# Reading a Helical Interface, Swap by Swap

The target's only tryptophan lay toward one end of the binding site, on a helical surface that ran past small and greasy side chains to a group of tyrosines. This target was a four-helix bundle protein from Bacillaceae, and its partner was a 78-residue minibinder.

Target sequence: MQNKRLYLPDYHNLIVYQKAMDLVDLIKLLKVKLPSKEEQRLWKLVTSIPVRIAYGNSQFYENQKDYSLKMALNSARKVNELLLSISNERAIDQRIFQDLTGITIEICKILSRMINRETK

Starting binder: SMDLEEQLKEALQEAKDDKDSEDGFRRVLHVLVELLHALPARKPSDDDDDDDDDPEREKIVEKLLELMQKQVPDILFD

All structures and outcomes here were computed, with each effect read from the scores of predicted interfaces, and none was measured.

The binder began with its second helix against target M21, V51 and Y55, and its third against target W43, K44, R52 and Y55. Every swap below is a change to the binder. Each candidate was built on the running best and compared with it, and its swaps were carried forward only if it took over that role.

## Candidate 1

L65->R was predicted to be very harmful. Binder L65, on helix 3, had rested against target S48 and V51, and with arginine the binder could not be placed reliably. A long, charged side chain probably suited this snug patch poorly, especially near the target's own positive R52.

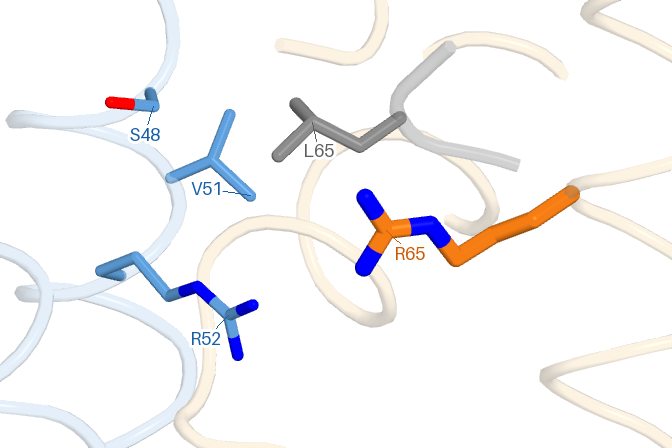
L65->R is overlaid on the earlier pose near target S48, V51 and R52, with the old side chain gray, the new one orange and target residues blue. The close-ups each come from a single predicted structure, whose polar contacts are dashed; the text counts only contacts that most of the models share.

## Candidate 2

R26->E/R57->Y/M68->R was far inferior by the score, and no dependable complex emerged. Binder R26 had lain against target M21 and formed a salt bridge with D25, so glutamate may have turned attraction into repulsion. However, binder R57 had hydrogen-bonded to target Y55, and binder M68 had grazed T47 and V51, so any of the swaps could have contributed.

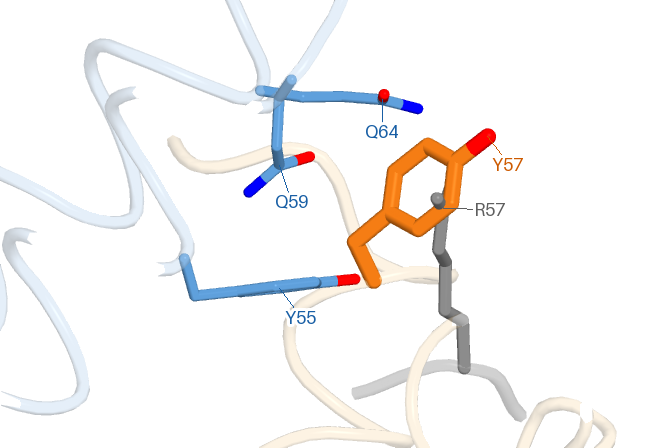
R57->Y is superimposed on the earlier pose beside target Y55, Q59 and Q64.

## Candidate 3

F25->M/E66->L/V72->A was predicted to destabilize the complex. On helix 2, binder F25 had covered target M21, V24 and T47, whereas methionine met V24 and W43. Binder L66 leaned on target K44, but A72 lost valine's contacts with W43 and T47. Shrinking two hydrophobic side chains may have left the interface underfilled.

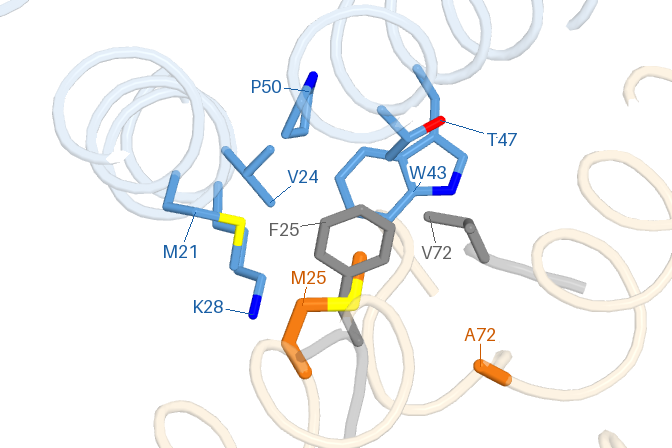
F25->M and V72->A appear with target M21, V24, W43 and T47.

## Candidate 4

D23->N/Q69->M/L76->Q was predicted to be damaging. Binder loop position 23 made no lasting contact in either form. On helix 3, M69 touched target W43 and K44 but lacked glutamine's hydrogen bonds to T47 and the K44 backbone. Binder Q76 kept target W43 and lost K28. Either helix swap could have been costly.

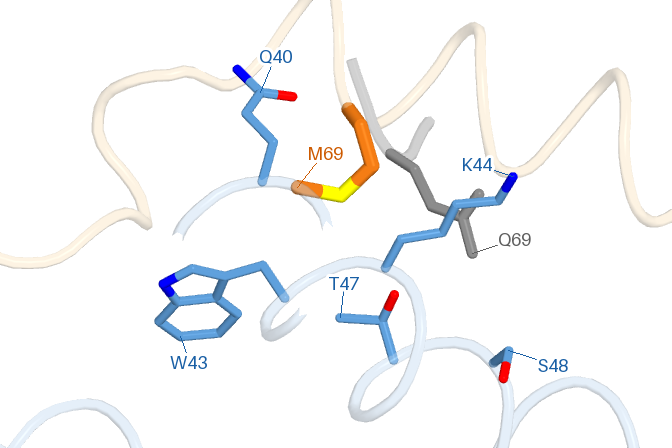
Q69->M is shown among target W43, K44 and T47.

## Candidate 5

F25->Q/L36->F/Q69->L was predicted to be severely damaging, leaving the binder's position uncertain. The swaps put a polar group where binder F25 had covered target M21, V24 and T47, enlarged binder L36 against Y55, and removed the hydrogen-bonding amide of binder Q69. Their effects could not be separated.

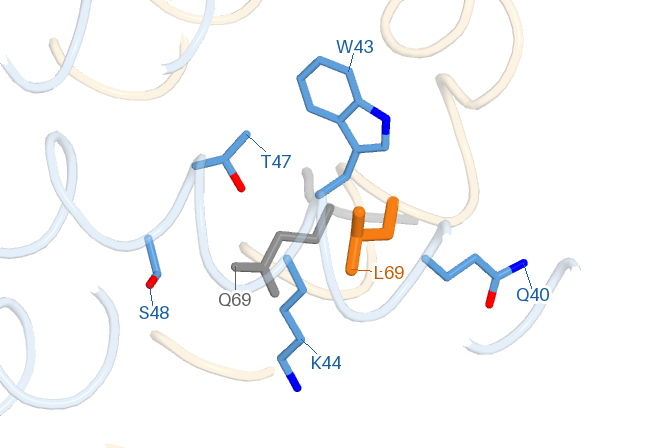
Q69->L is drawn beside target W43, K44 and T47.

## Candidate 6

L76->S was inferior by the score. Near the end of helix 3, leucine had lain against target K28 and W43. Serine only brushed K31, V32 and E39, and the binder shifted, parting its V72 from target T47. Serine was probably too small and polar to cover the tryptophan ring.

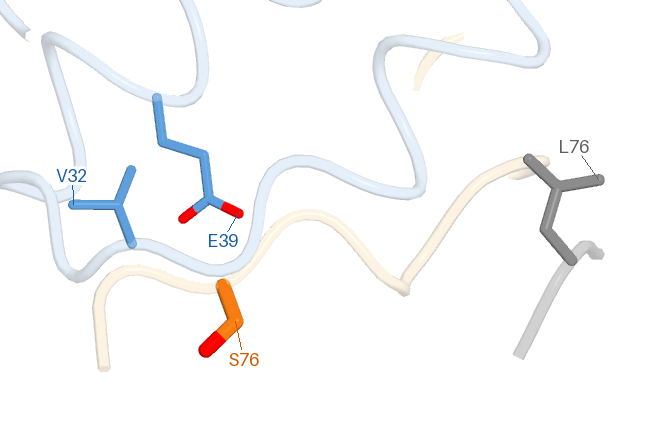
L76->S appears near target V32 and E39, with the old binder overlaid on the new pose.

## Candidate 7

F25->M alone was predicted to be harmless, but no improvement. Methionine merely skimmed target V24 and T47, and binder L29 lost Y17, P50 and V51. New polar contacts, including a salt bridge from binder R26 to target D22, may have compensated. This suggested that the loss in candidate 3 involved its other swaps. The running best kept F25.

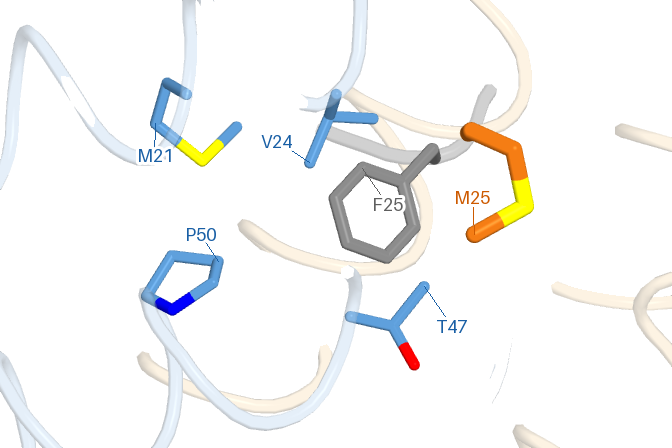
F25->M is shown with target M21, V24 and T47.

## Candidate 8

P44->A/L65->A/E66->R was predicted to destabilize the complex greatly, and no credible arrangement was found. Binder P44, in a loop, and E66 had only grazed target Y61 and K44, respectively. Cutting back binder L65 probably left a gap over target S48 and V51, though a looser loop or repulsion between R66 and target K44 could also have mattered.

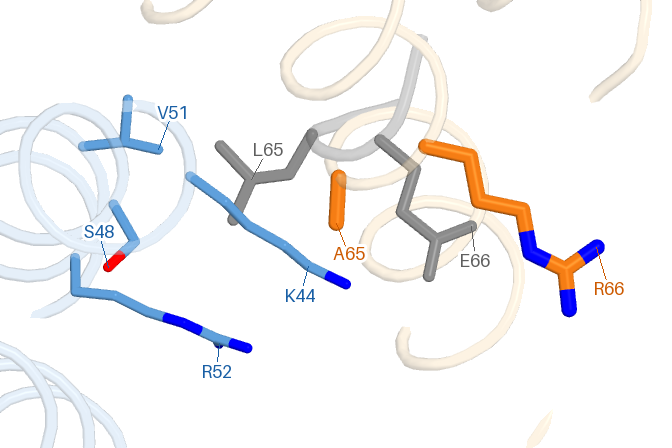
L65->A and E66->R are overlaid on the earlier pose near target K44, S48 and V51.

## Candidate 9

D54->F was predicted to be helpful. The aspartate, early in helix 3, had made no lasting contact, while phenylalanine settled against target Q64 and Y67. Binder H37 also gained target Y11. An aromatic ring can bury a broad surface against a tyrosine, and this one probably extended the interface at its edge. The design with F54 became the running best.

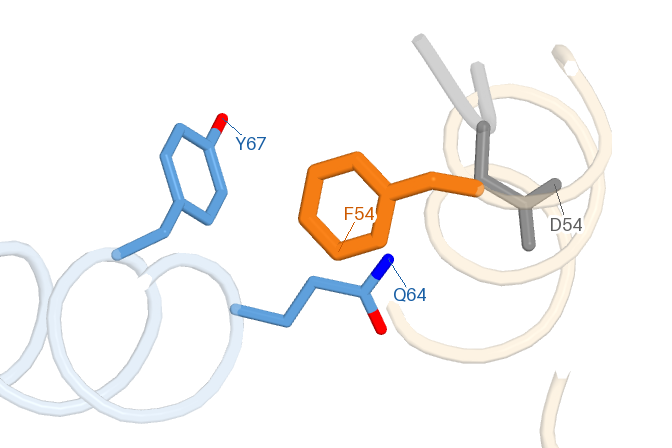
D54->F is drawn beside target Q64 and Y67.

## Candidate 10

R26->E/K43->R/L65->A was far inferior by the score, with no trustworthy placement of the binder. The conservative swap at binder loop position 43 altered a residue without stable contacts. Likelier causes were the charge reversal facing target D25 and the loss of leucine over S48 and V51, although neither was isolated.

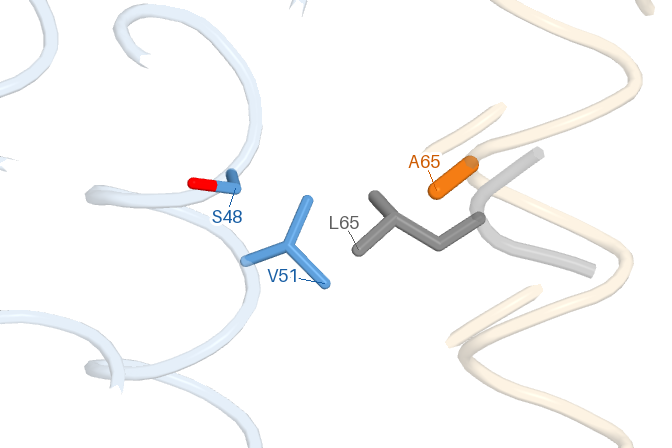
L65->A is superimposed on the earlier pose at target S48 and V51.

## Candidate 11

Q69->K was predicted to be harmful. Lysine lay along target Q40 and K44 but lost the hydrogen bonds to T47 and the K44 backbone. New salt bridges from binder E62 and E66 to target K44 did not make up the difference. Glutamine's neutral amide, which can both donate and accept hydrogen bonds, apparently fitted better.

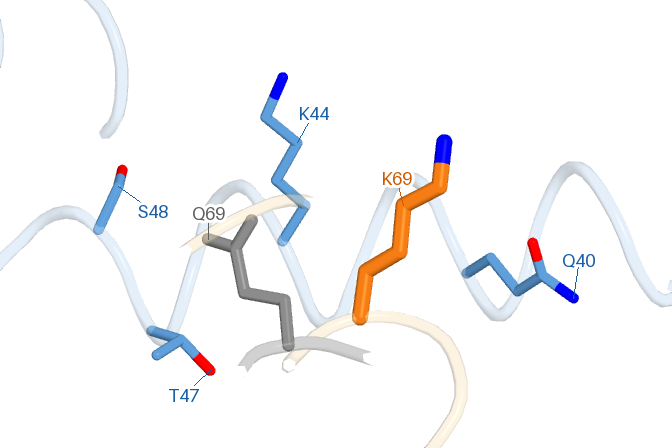
Q69->K is shown among target Q40, K44 and T47.

## Candidate 12

L29->V/L36->V/V72->Y was predicted to be tolerated, leaving the running best unchanged. Binder L29 had touched target Y17, M21, P50 and V51, whereas valine met M21, V24 and T47. Binder V36 kept target Y55 and added V51, while Y72 traded packing on W43 and T47 for a backbone hydrogen bond with W43. These positions seemed to accept some uncharged alternatives, at least together.

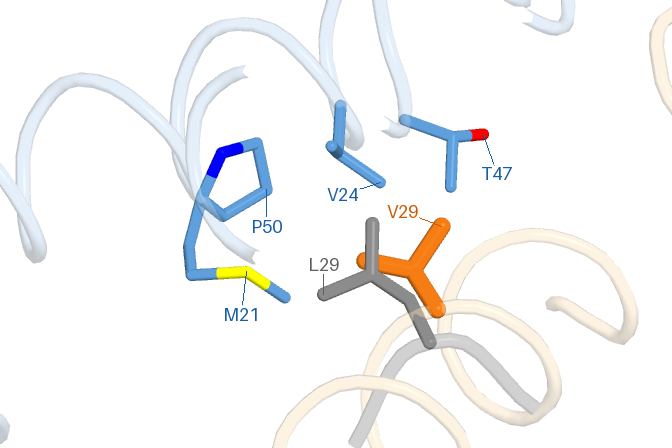
L29->V appears with target M21, V24, T47 and P50, with the old binder overlaid on the new pose.

## Candidate 13

E58->D/E62->V/L65->V was predicted to be highly damaging, and the complex could not be modelled with confidence. Binder E58 and E62 had both formed salt bridges with target R52, and E58 had also touched Y67. Shortening one acid and removing the other probably undermined this pairing, while valine offered less reach toward target S48 and V51.

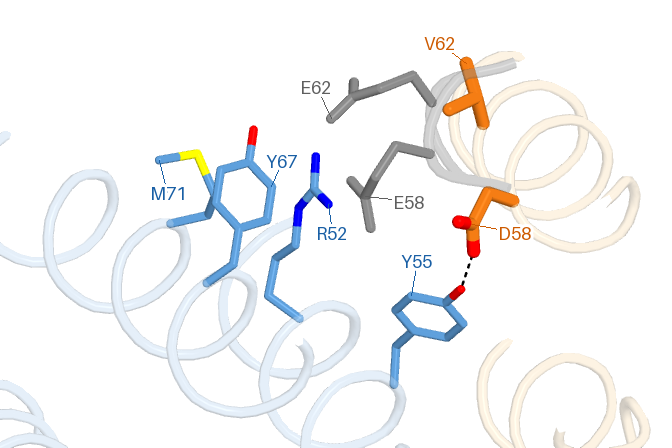
E58->D and E62->V are drawn near target R52, Y55 and Y67.

## Candidate 14

L29->I/P40->L/F77->H was superior by the score. Binder I29 spanned target M21, V24, T47, P50 and V51. At the end of helix 2, L40 reached target Y55 and S58, where proline had made no lasting contact. Binder H77 gave up phenylalanine's contact with target W43 and only grazed E39.

The pose shifted, bringing binder D51 to target Y61, M68 to K44 and Q69 to Q40. Broader hydrophobic coverage was a plausible explanation, but no single swap could be credited. All three were carried into the new running best.

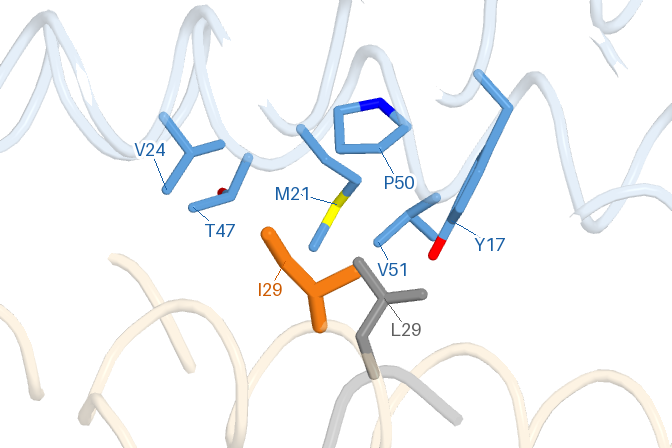
L29->I is shown with target M21, V24, T47, P50 and V51.

## Candidate 15

R26->K/V61->Q/Q69->Y was predicted to be strongly destabilizing. Binder K26 preserved the salt bridge with target D25, Q61 still touched Y55, and Y69 met W43 and K44 instead of Q40 and K44. Elsewhere, binder I29 lost target P50 and V51, and binder D51 lost Y61. These modest changes did not clearly explain so large a drop.

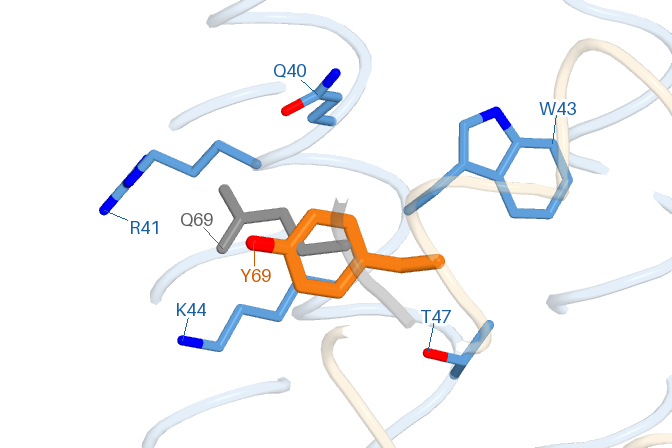
Q69->Y is drawn among target Q40, W43 and K44.

## Candidate 16

V72->K was predicted to do substantial harm. Valine had nestled against target Q40 and W43, but lysine found no stable partner. The binder moved, separating its I29 from target V51, L36 from Y55 and L40 from S58. Since tyrosine had been tolerated here in an earlier combination, charge seemed a likelier problem than size.

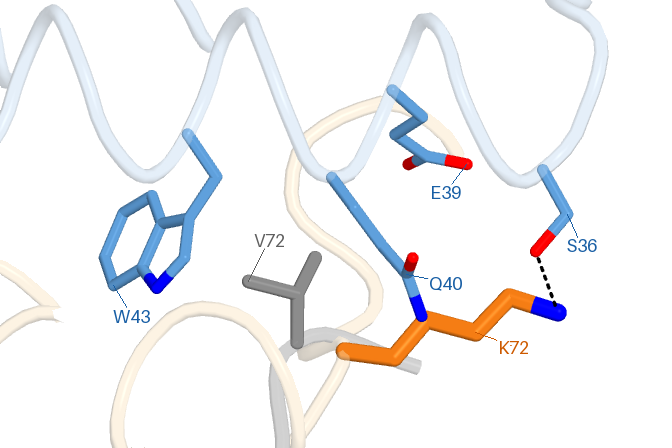
V72->K is shown near target E39, Q40 and W43.

## Candidate 17

L40->M/F54->W/K70->Y was inferior by the score. Binder M40 kept target Y55 and exchanged S58 for Q59 and F60. Binder W54 retained target Q64 and Y67 and added a hydrogen bond to Q59, while Y70 pressed on Q40. Meanwhile, binder I29 lost target V51, M68 lost K44 and P73 lost Q40. Gains at the edges may have come at the expense of the overall fit.

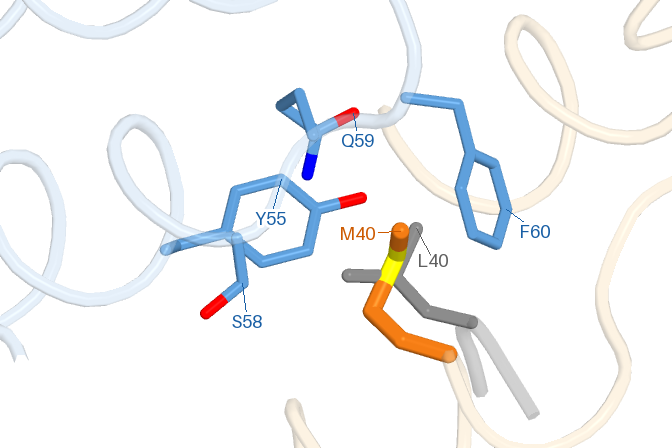
L40->M appears beside target Y55, S58, Q59 and F60.

## Candidate 18

I29->L/D49->I/M68->D was predicted to be very damaging, with no reliable binding mode. Leucine had served at position 29 before, and binder loop residue D49 had no lasting target contact. Suspicion therefore fell on binder M68, whose packing against target K44 and T47 a short, charged aspartate would struggle to replace, though that swap was not tested alone.

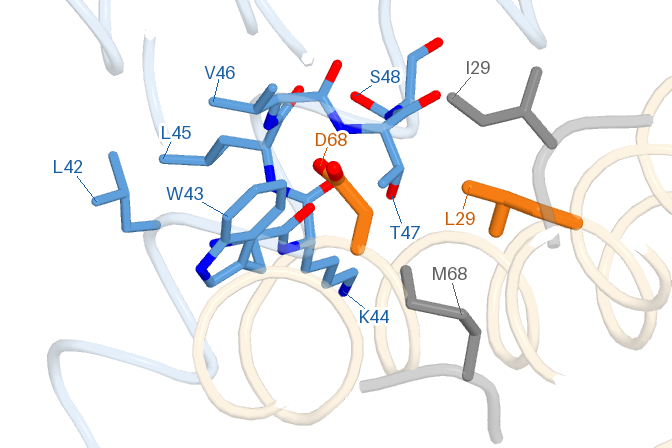
I29->L and M68->D are overlaid on the earlier pose near target W43, K44 and T47.

## Candidate 19

L36->E was predicted to destabilize the complex severely. Binder L36, on helix 2, had rested on target Y55, and the glutamate variant had no convincing docked position. Valine had been accepted here alongside other swaps, so the likely difficulty was burying a charge against the aromatic ring.

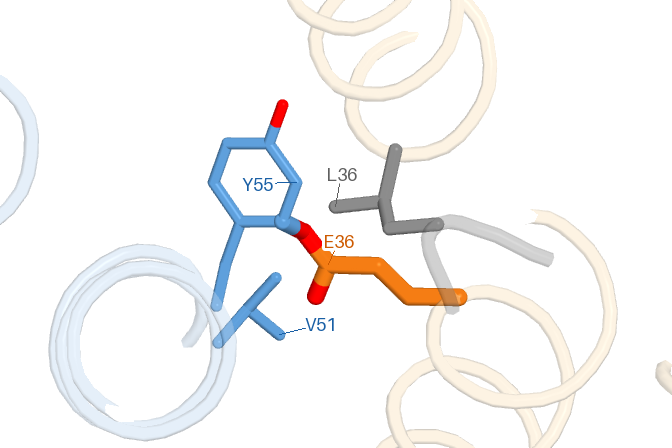
L36->E is drawn beside target V51 and Y55.

## The resulting design

The overall best was candidate 14, which carried L29->I/P40->L/D54->F/F77->H relative to the start. It was far superior to the starting binder by the score, and its interface was predicted with confidence.

Final binder: SMDLEEQLKEALQEAKDDKDSEDGFRRVIHVLVELLHALLARKPSDDDDDDDDFPEREKIVEKLLELMQKQVPDILHD

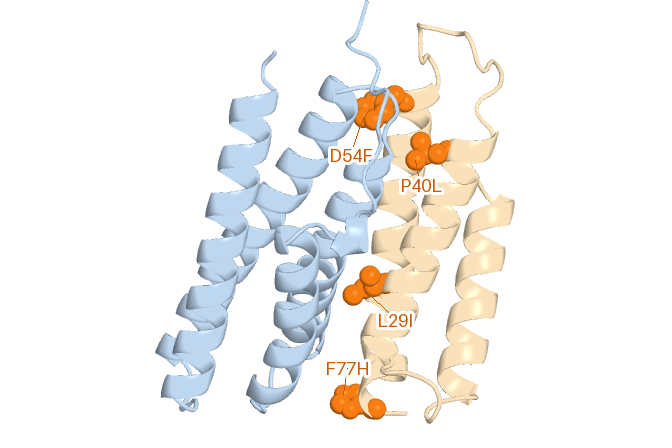
The whole final complex is shown with the target pale blue, the binder pale orange and the side chains that differ from the start as orange spheres.

## What this target wants

The predictions favored a continuous hydrophobic surface. Binder I29 covered the patch around target M21, V24 and V51, while L36, L40 and V61 gathered around target Y55. Binder L65 sat at target S48, and every candidate replacing it fared much worse. Binder V72 and L76 flanked the target's tryptophan, W43, and phenylalanine at binder position 54 extended the interface to target Q64 and Y67.

Around this surface, the favored designs kept a positive side chain at binder position 26 facing target D25, glutamates at 58 and 62 facing R52, and glutamine at 69 beside K44. Of these, only position 69 was tested alone.

The predictions argued against charged replacements at binder positions 36, 65, 69 and 72, against a small polar residue at 76, and against assuming that more contact at the rim makes a better design.